# Editing a nanobody against a DUF3253 domain-containing protein

The surface this nanobody covers is mostly helical: a helix near the target's N-terminus, a second helix bearing glutamate and methionine, and nearby loop and strand residues. The target is a DUF3253 domain-containing protein from leotiomyceta. All structures and binding effects described here come from prediction, not measurement.

Target sequence: MPLTDPQRPIVLAHTQRLLSTRDYPKTICPSEVARAFSAAELQMLNARSWRDAMEHVREVLWELREEGKVEILQRGEVLGDDVGLGDVRGPIRVRGKKED

Starting nanobody: QVQLQESGGGLVQPGGSLRLSCSASGSISGINMVGWYRQALGKQRELVANIYAGDVTLYIDSVKGRFTISRDNAKNMVYLQMNSLKPEDTAVYFCNAFIVLSSSTLKAYDYWGQGTQVTVSS

Predicted complex (target, then binder):
């Protein structure tokens, strides 16, 4: 289910908050974001558990990558720009871009 | 540096009302979420109400219909109107603001107030 306009700010805020706790080149796991949602936030996301919210988190992460704000990694390597959300298999890590 | 200061707490009888205020000092330019958390004695801090970007509001079930969160961006103020207060609302209430200063680098800061005590007792 795509993120709705009311849902996106909730997911974005938690994603950005967690990313801000890690200095480059440290990464986060998307599940850390999903586990941060309160019960009331999960209800707004139509998620029965943090696992159901993982789809929403991954959508925001790919949006942030498209905007040039994060890098998505697998096994220590930054995913190529041609790898979309529907193409990725297995665990990923995410980090903010290096500050200039 | 932004500092948050809560006010408006106190002792009130069940069924009473209080209005909490949170003032922000210092320079701020972007707010991803701002709201109120509470911590009862011996318990973990819990969300009460938040305002996210686009003025999306959220309340936990136990306060829905009784509490109203609002903000005045021009004055850098956040409010929590608490009506029909119950003994289980007794807690220290904290203002929280998460602010993204740079959209390009996601530079952001998470600010907390010192808390204001709300006690609902007959």
């Amino acid at each position: 289910m795509p993120l709705t306009d009311p849902q996106r700010p909730i997911v974005l805020a938690h994603t950005q908050r967690l990313l801000s706790t890690r200095d480059y080149p440290k990464t986060i796991c998307p599940s850390e974001v999903a586990r941060a949602f309160s019960a009331a936030e999960l209800q707004m996301l139509n998620a029965r558990s943090w696992r159901d919210a993982m789809e929403h988190v991954r959508e925001v992460l790919w949006e942030l990558r498209e905007e040039g704000k994060v890098e998505i990694l697998q096994r220590g390597e930054v995913l190529g720009d041609d790898v979309g959300l529907g193409d990725v298999r297995g665990p990923i890590r995410v980090r903010g871009k290096k500050e200039d | 540096q932004v500092q948050l200061q809560e006010s408006g707490g106190g002792l009130v009888q069940p069924g009473g009302s209080l209005r909490l205020s949170c003032s922000a000092s210092g320079s701020i330019s972007g707010i991803n979420m701002v709201g109120w958390y509470r911590q009862a004695l011996g318990k973990q801090r819990e969300l009460v109400a938040n305002i996210y970007a686009g003025d999306v509001t959220l309340y936990i079930d136990s306060v829905k219909g009784r509490f109203t969160i609002s903000r005045d961006n021009a004055k850098n103020m956040v409010y929590l109107q608490m009506n029909s207060l119950k003994p289980e609302d007794t807690a220290v209430y904290f203002c929280n603001a998460f602010i993204v200063l740079s959209s390009s680098t996601l530079k952001a800061y998470d600010y907390w107030g010192q808390g204001t005590q709300v006690t609902v007792s007959s």

Numbering runs sequentially along each chain and follows no antibody scheme. Edits are always to the binder, and each mutant is built on and compared with the working design, the best so far.

## Does Gly30 to Ser improve binding?

No, it is predicted to be roughly neutral, and Gly30 stays. Neither residue makes a lasting target contact from this CDR1 position, so the added hydroxyl apparently has no partner.

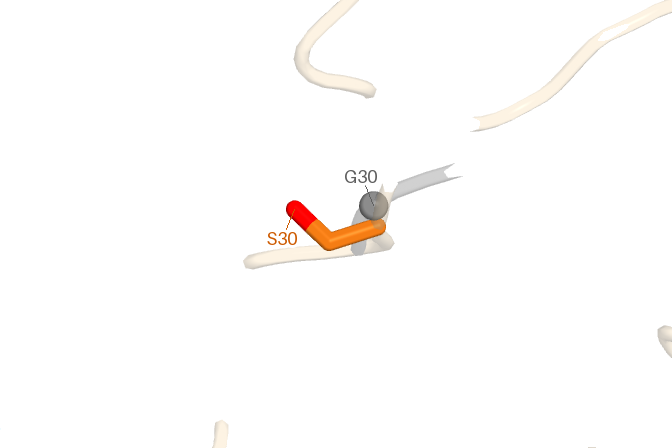
Gly30 to Ser, with no target residue near enough to draw; close-ups show old side chains in gray, new ones in orange and target residues in blue. Here and below, any dashes link polar atoms that lie close in one sampled model; some don't hold up in repeat predictions, and the text doesn't count them.

## Does Leu106 to Asn help or hurt?

Neither, by prediction, so leucine stays. This CDR3 residue trades a nonpolar contact with target Leu19 for a hydrogen bond to the backbone of target Lys97, perhaps an even exchange.

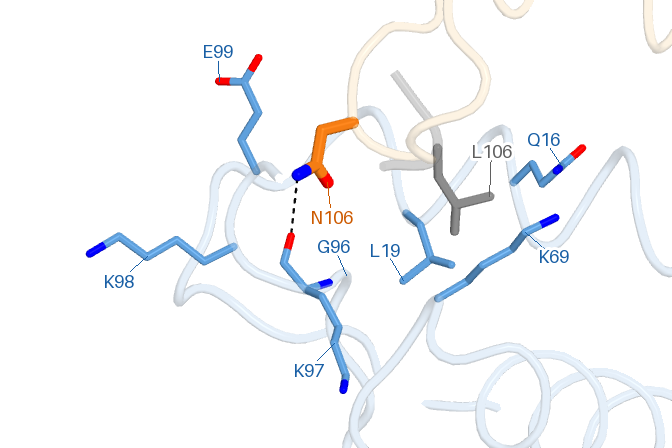
Leu106 to Asn, with target Gln16, Leu19, Lys69 and Lys97.

## Is Asn32 to Val an upgrade?

Yes, it is a predicted upgrade and becomes the working design. In CDR1, asparagine hydrogen-bonds to target Gln16, whereas valine rests against target Ala13, a natural nonpolar partner. CDR3 gains too: the Leu106 backbone now bonds to Gln16, while Lys107 meets target Ser20 and forms a salt bridge with target Asp23. Removing asparagine may free Gln16 for that loop.

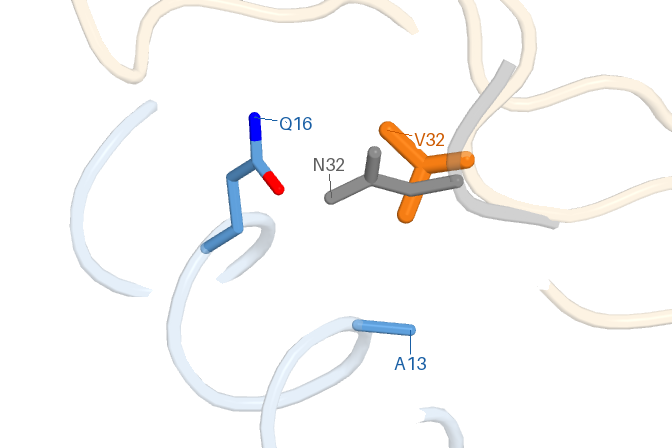
Asn32 to Val, with target Ala13 and Gln16.

## Could Leu106 to Phe strengthen binding?

No, predicted binding stays level, and leucine remains. The ring extends leucine's contacts with target Gln16 and Lys69 to Leu19, Ser20, Val70 and Gly96. However, the backbone bonds from binder positions 106 and 108 disappear, as does the Lys107 salt bridge to target Asp23, plausibly cancelling the gain.

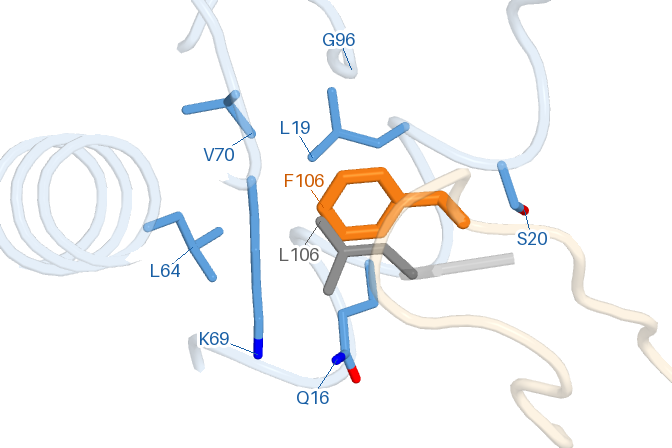
Leu106 to Phe, with target Gln16, Leu19, Lys69 and Val70.

## Do Asn50 to Ser, Ala53 to Ser, Thr57 to Leu and Lys107 to Gly improve binding?

No, predicted binding is far worse, and the mutant is dropped. The edited CDR2 residues only graze the target to begin with, but Gly107 gives up lysine's contact with target Ser20 and its salt bridge to Asp23. The binder shifts, separating its Met33 from target Ala13 and its Leu106 from target Gln16. Losing lysine is a plausible cause, though not an isolated one.

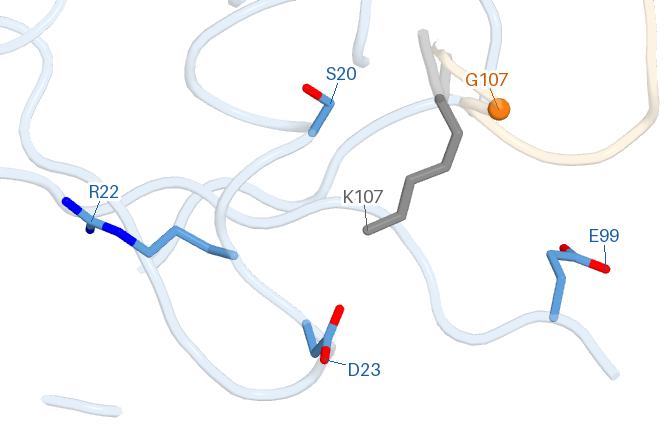
Lys107 to Gly, with target Ser20, Arg22, Asp23 and Glu99.

## Do Tyr52 to Phe, Thr57 to Ala, Tyr59 to Thr and Ala108 to Gln help or hurt?

They hurt badly in the prediction, and none is kept. In CDR2, Phe52 still lies against target Pro9, Ile10 and Ala13 but lacks the hydroxyl that bonds to target Glu41. Positions 57 and 59 have little contact to lose. In CDR3, Gln108 touches target Gln16 but loses alanine's backbone bond to Ser20, and binder Lys107 swaps target Asp23 for Glu99. Either loop could be responsible.

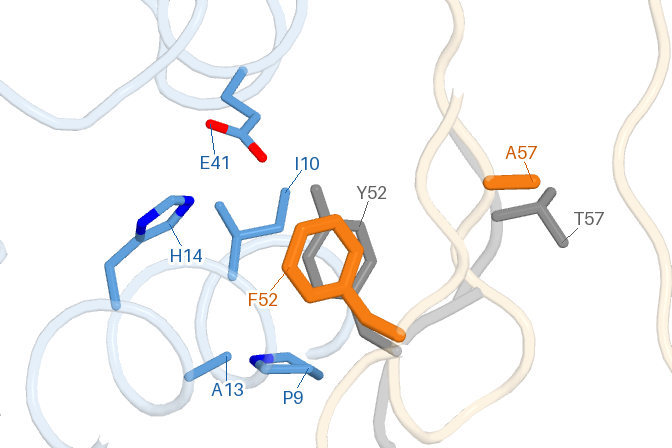
Tyr52 to Phe and Thr57 to Ala, with target Pro9, Ile10, Ala13 and Glu41.

## Is Phe98 to Ala an upgrade?

Yes, predicted binding improves, and Ala98 joins the working design. The CDR3 ring presses on target Gln16 and Arg17, while alanine only brushes Arg17. Yet binder Met33 now reaches target His14, and binder Leu106 and Lys107 reach target Leu19. Removing bulk probably lets the surrounding residues settle against the helix.

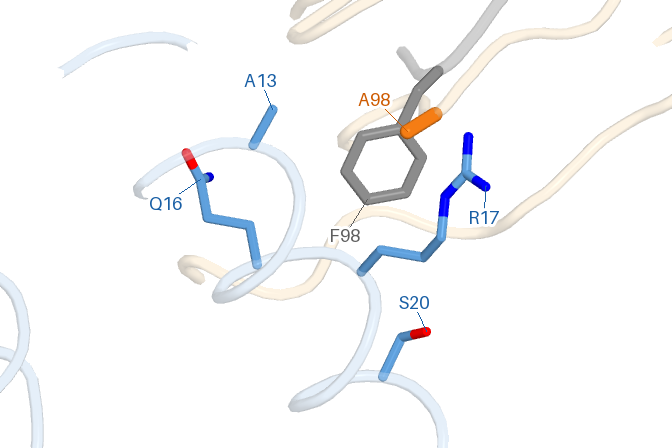
Phe98 to Ala, with target Ala13, Gln16, Arg17 and Ser20.

## Could Met33 to Trp, Tyr52 to Gly, Leu106 to Tyr and Lys107 to Gln strengthen binding?

No, they likely weaken it greatly, and all are discarded. The mutant cannot be placed reliably on the target, so its contacts are unknown. The edits disturb every CDR at once: Met33 lies against target Ala13, His14 and Arg17, Tyr52 bonds to target Glu41, and Leu106 and Lys107 flank target Leu19. No single edit can be blamed.

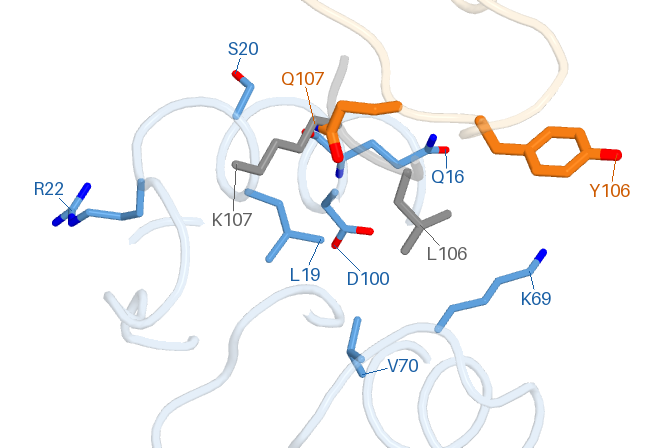
Lys107 to Gln and Leu106 to Tyr, laid onto the earlier design's pose, with target Gln16, Leu19, Arg22 and Lys69.

## Do Tyr52 to Leu, Tyr59 to Phe, Asn96 to Leu and Tyr109 to Thr improve binding?

No, predicted binding is much worse, so the working design stands. Leu52 keeps target Ile10 but loses Pro9 and Glu41, and Phe59 loses a faint touch on target Ala40. In CDR3, Leu96 cannot make asparagine's hydrogen bond to target Arg17, and Thr109 lacks tyrosine's contact with target Ser20. The binder sits differently, perhaps because these anchors vanish together.

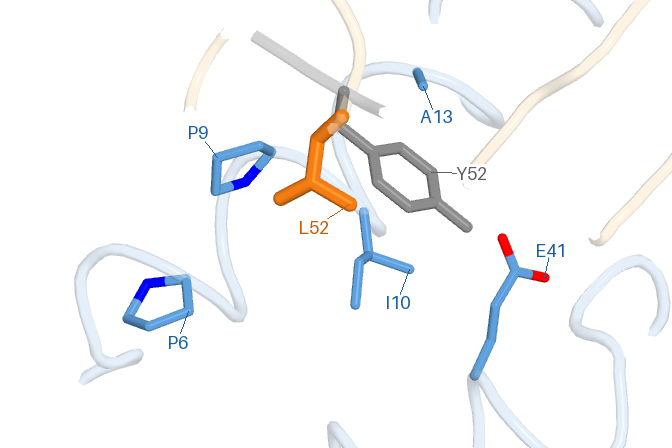
Tyr52 to Leu, with target Pro9, Ile10 and Glu41.

## Does Ala108 to Tyr help or hurt?

It hurts predicted binding severely, and alanine stays. Ala108 holds CDR3 close to the helix through backbone bonds with target Gln16 and Ser20. Tyrosine touches both and hydrogen-bonds to target Arg17, but those backbone bonds go. Binder Leu106 also loses its bond to Gln16 and its contacts with target Leu19 and Leu64. The ring seems to prop the loop away.

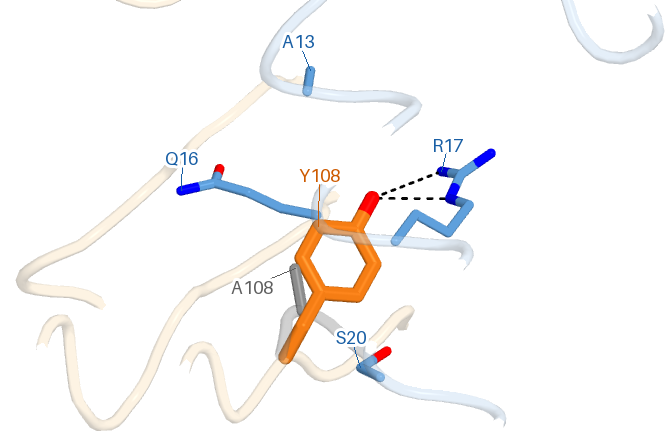
Ala108 to Tyr, with target Gln16, Arg17 and Ser20.

## Is Thr105 to Ser an upgrade?

No, it is a predicted sideways move, and threonine remains. Serine hydrogen-bonds to target Glu99 where threonine has no stable contact. Competition from water may leave this CDR3 bond worth little.

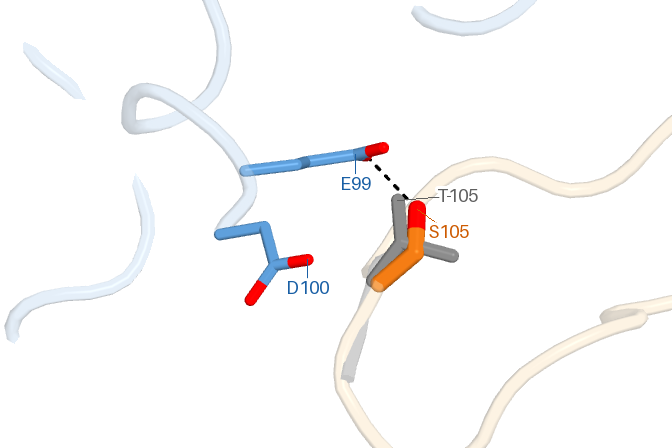
Thr105 to Ser, with target Glu99 and Asp100.

## Could Ala53 to Thr, Thr105 to Ser, Leu106 to Val and Asp110 to Pro strengthen binding?

Yes, they likely do, and all enter the working design. Thr53, like alanine, skims target Pro9, and Ser105 again bonds to target Glu99. Val106 keeps the backbone bond to target Gln16 and the contacts with Leu19, Leu64 and Lys69, while adding Val70. Pro110 still leans on target Arg17 but gives up aspartate's salt bridge. Valine may suit the largely nonpolar patch and proline may stiffen CDR3, but neither is tested alone.

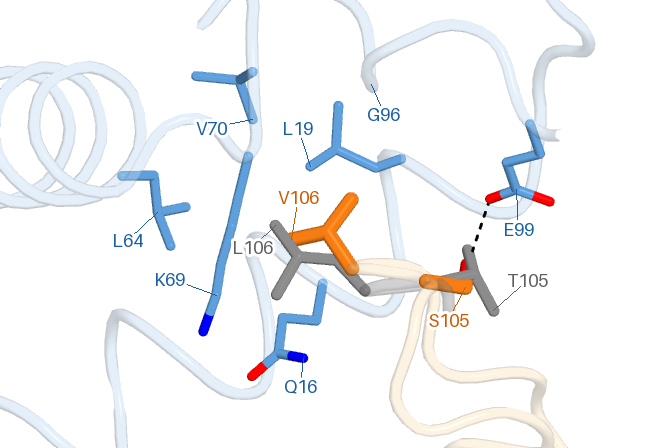
Leu106 to Val and Thr105 to Ser, with target Leu19, Leu64, Val70 and Glu99.

## Does Lys107 to Glu improve binding?

No, predicted binding worsens, so lysine is retained. Glutamate still lies along target Leu19 and Ser20 but cannot donate lysine's hydrogen bond to the target Arg22 backbone. Binder Pro110 also leaves target Arg17. A negative charge may be unwelcome near target Asp23 and Glu99.

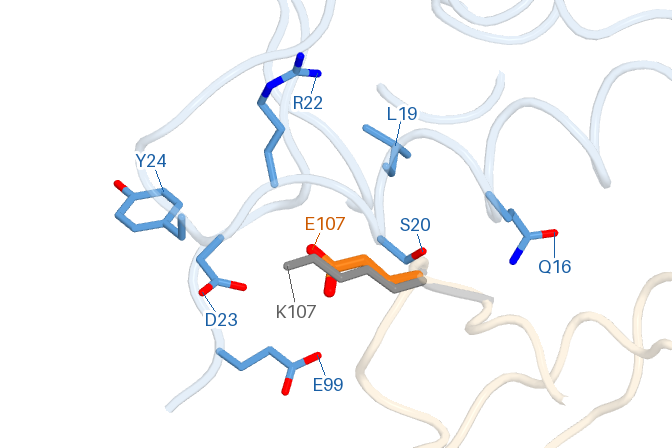
Lys107 to Glu, with target Leu19, Ser20, Arg22, Asp23 and Glu99.

## Do Val32 to Asn, Val56 to Ile, Ala98 to Leu and Val106 to Leu help or hurt?

They are predicted to hurt and are set aside. Asn32 trades target Ala13 for its old bond to Gln16, Ile56 touches target Pro6 as valine does, and Leu106 swaps target Val70 for more contact with Gln16. Leu98 puts bulk against target Ala13 and Arg17, while binder Met33 loses target His14. This fits the earlier results at positions 32 and 98, without apportioning blame.

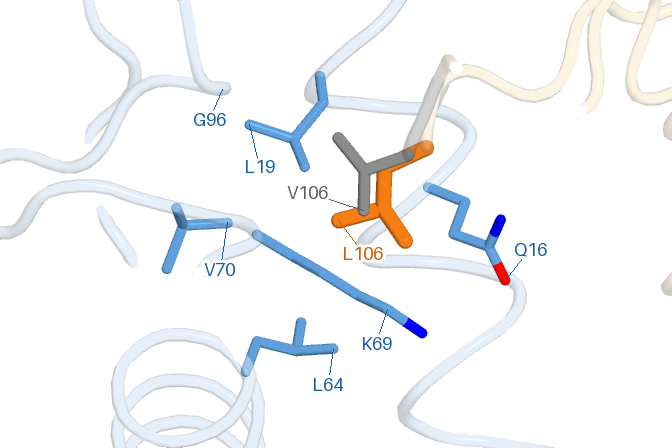
Val106 to Leu, with target Gln16, Leu19, Leu64 and Val70.

## Is Leu58 to Ala an upgrade?

No, predicted binding is about the same, and leucine stays. In CDR2, leucine covers target Ala40, Glu41 and Met44, whereas alanine scarcely reaches Met44. Neighbours may compensate: binder Asn50 bonds to Glu41, Tyr52 settles against it, and Val56 meets target Ile10.

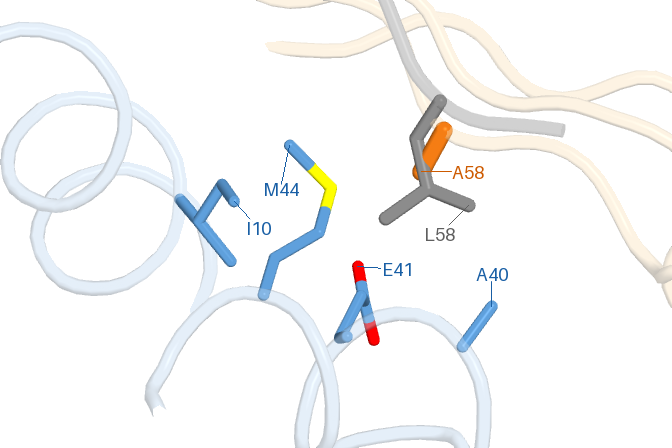
Leu58 to Ala, with target Ile10, Ala40, Glu41 and Met44.

## Could Thr53 to Ala strengthen binding?

No, binding likely stays level, and threonine is kept. Both residues merely graze target Pro9, suggesting that Thr53 contributed little to the gain it arrived with.

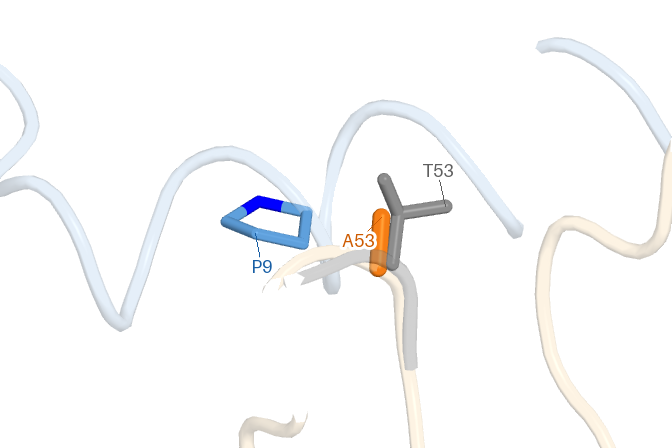
Thr53 to Ala, with target Pro9.

## Does Thr53 to Arg improve binding?

No, the prediction is roughly neutral, so Thr53 remains. Arginine also only skims target Pro9, and its long side chain may point into solvent. Binder Asn50 and Tyr52 gain contacts with target Glu41, without evident benefit.

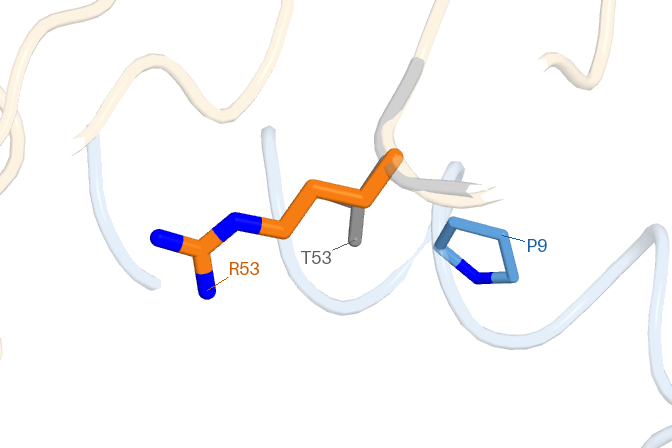
Thr53 to Arg, with target Pro9.

## What does this target want from a binder?

The best design carries Asn32 to Val, Ala53 to Thr, Phe98 to Ala, Thr105 to Ser, Leu106 to Val and Asp110 to Pro. It is predicted to bind far better than the starting nanobody, with a confidently modelled interface.

Final nanobody: QVQLQESGGGLVQPGGSLRLSCSASGSISGIVMVGWYRQALGKQRELVANIYTGDVTLYIDSVKGRFTISRDNAKNMVYLQMNSLKPEDTAVYFCNAAIVLSSSSVKAYPYWGQGTQVTVSS

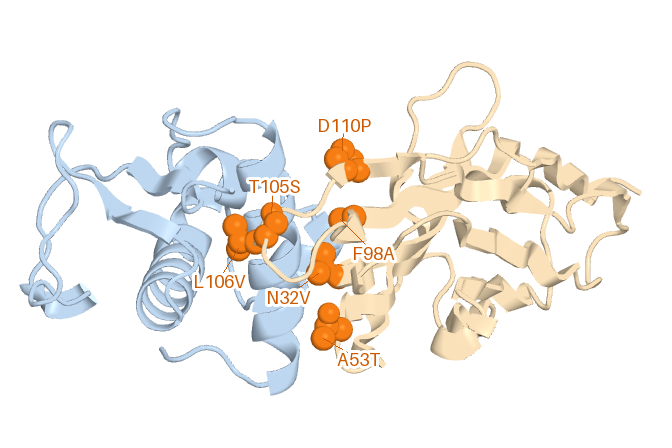
The final complex, with the target pale blue, the binder pale orange and side chains that differ from the start as orange spheres.

The predictions favor a close fit along the target's first helix. That means nonpolar Val32 against target Ala13, and small residues at binder positions 98 and 108, leaving room for CDR3 backbone bonds to target Gln16 and Ser20. They also favor lysine at 107, whose chain lies along target Leu19 and whose amine reaches the Arg22 backbone.

Binder Met33 covers target Ala13 and His14, while Tyr52 pairs a ring on target Pro9 and Ile10 with a hydrogen bond to Glu41. Both look worth keeping, though they are only replaced alongside other edits. Val106, on target Leu19, Leu64 and Val70, and Pro110, on target Arg17, are favored as part of a set. Binder positions 30, 53, 58 and 105 tolerate the substitutions tried.

The predictions argue against bulk at 98 or 108, a negative charge at 107, and extra side-chain contacts bought at the cost of CDR3's backbone bonds.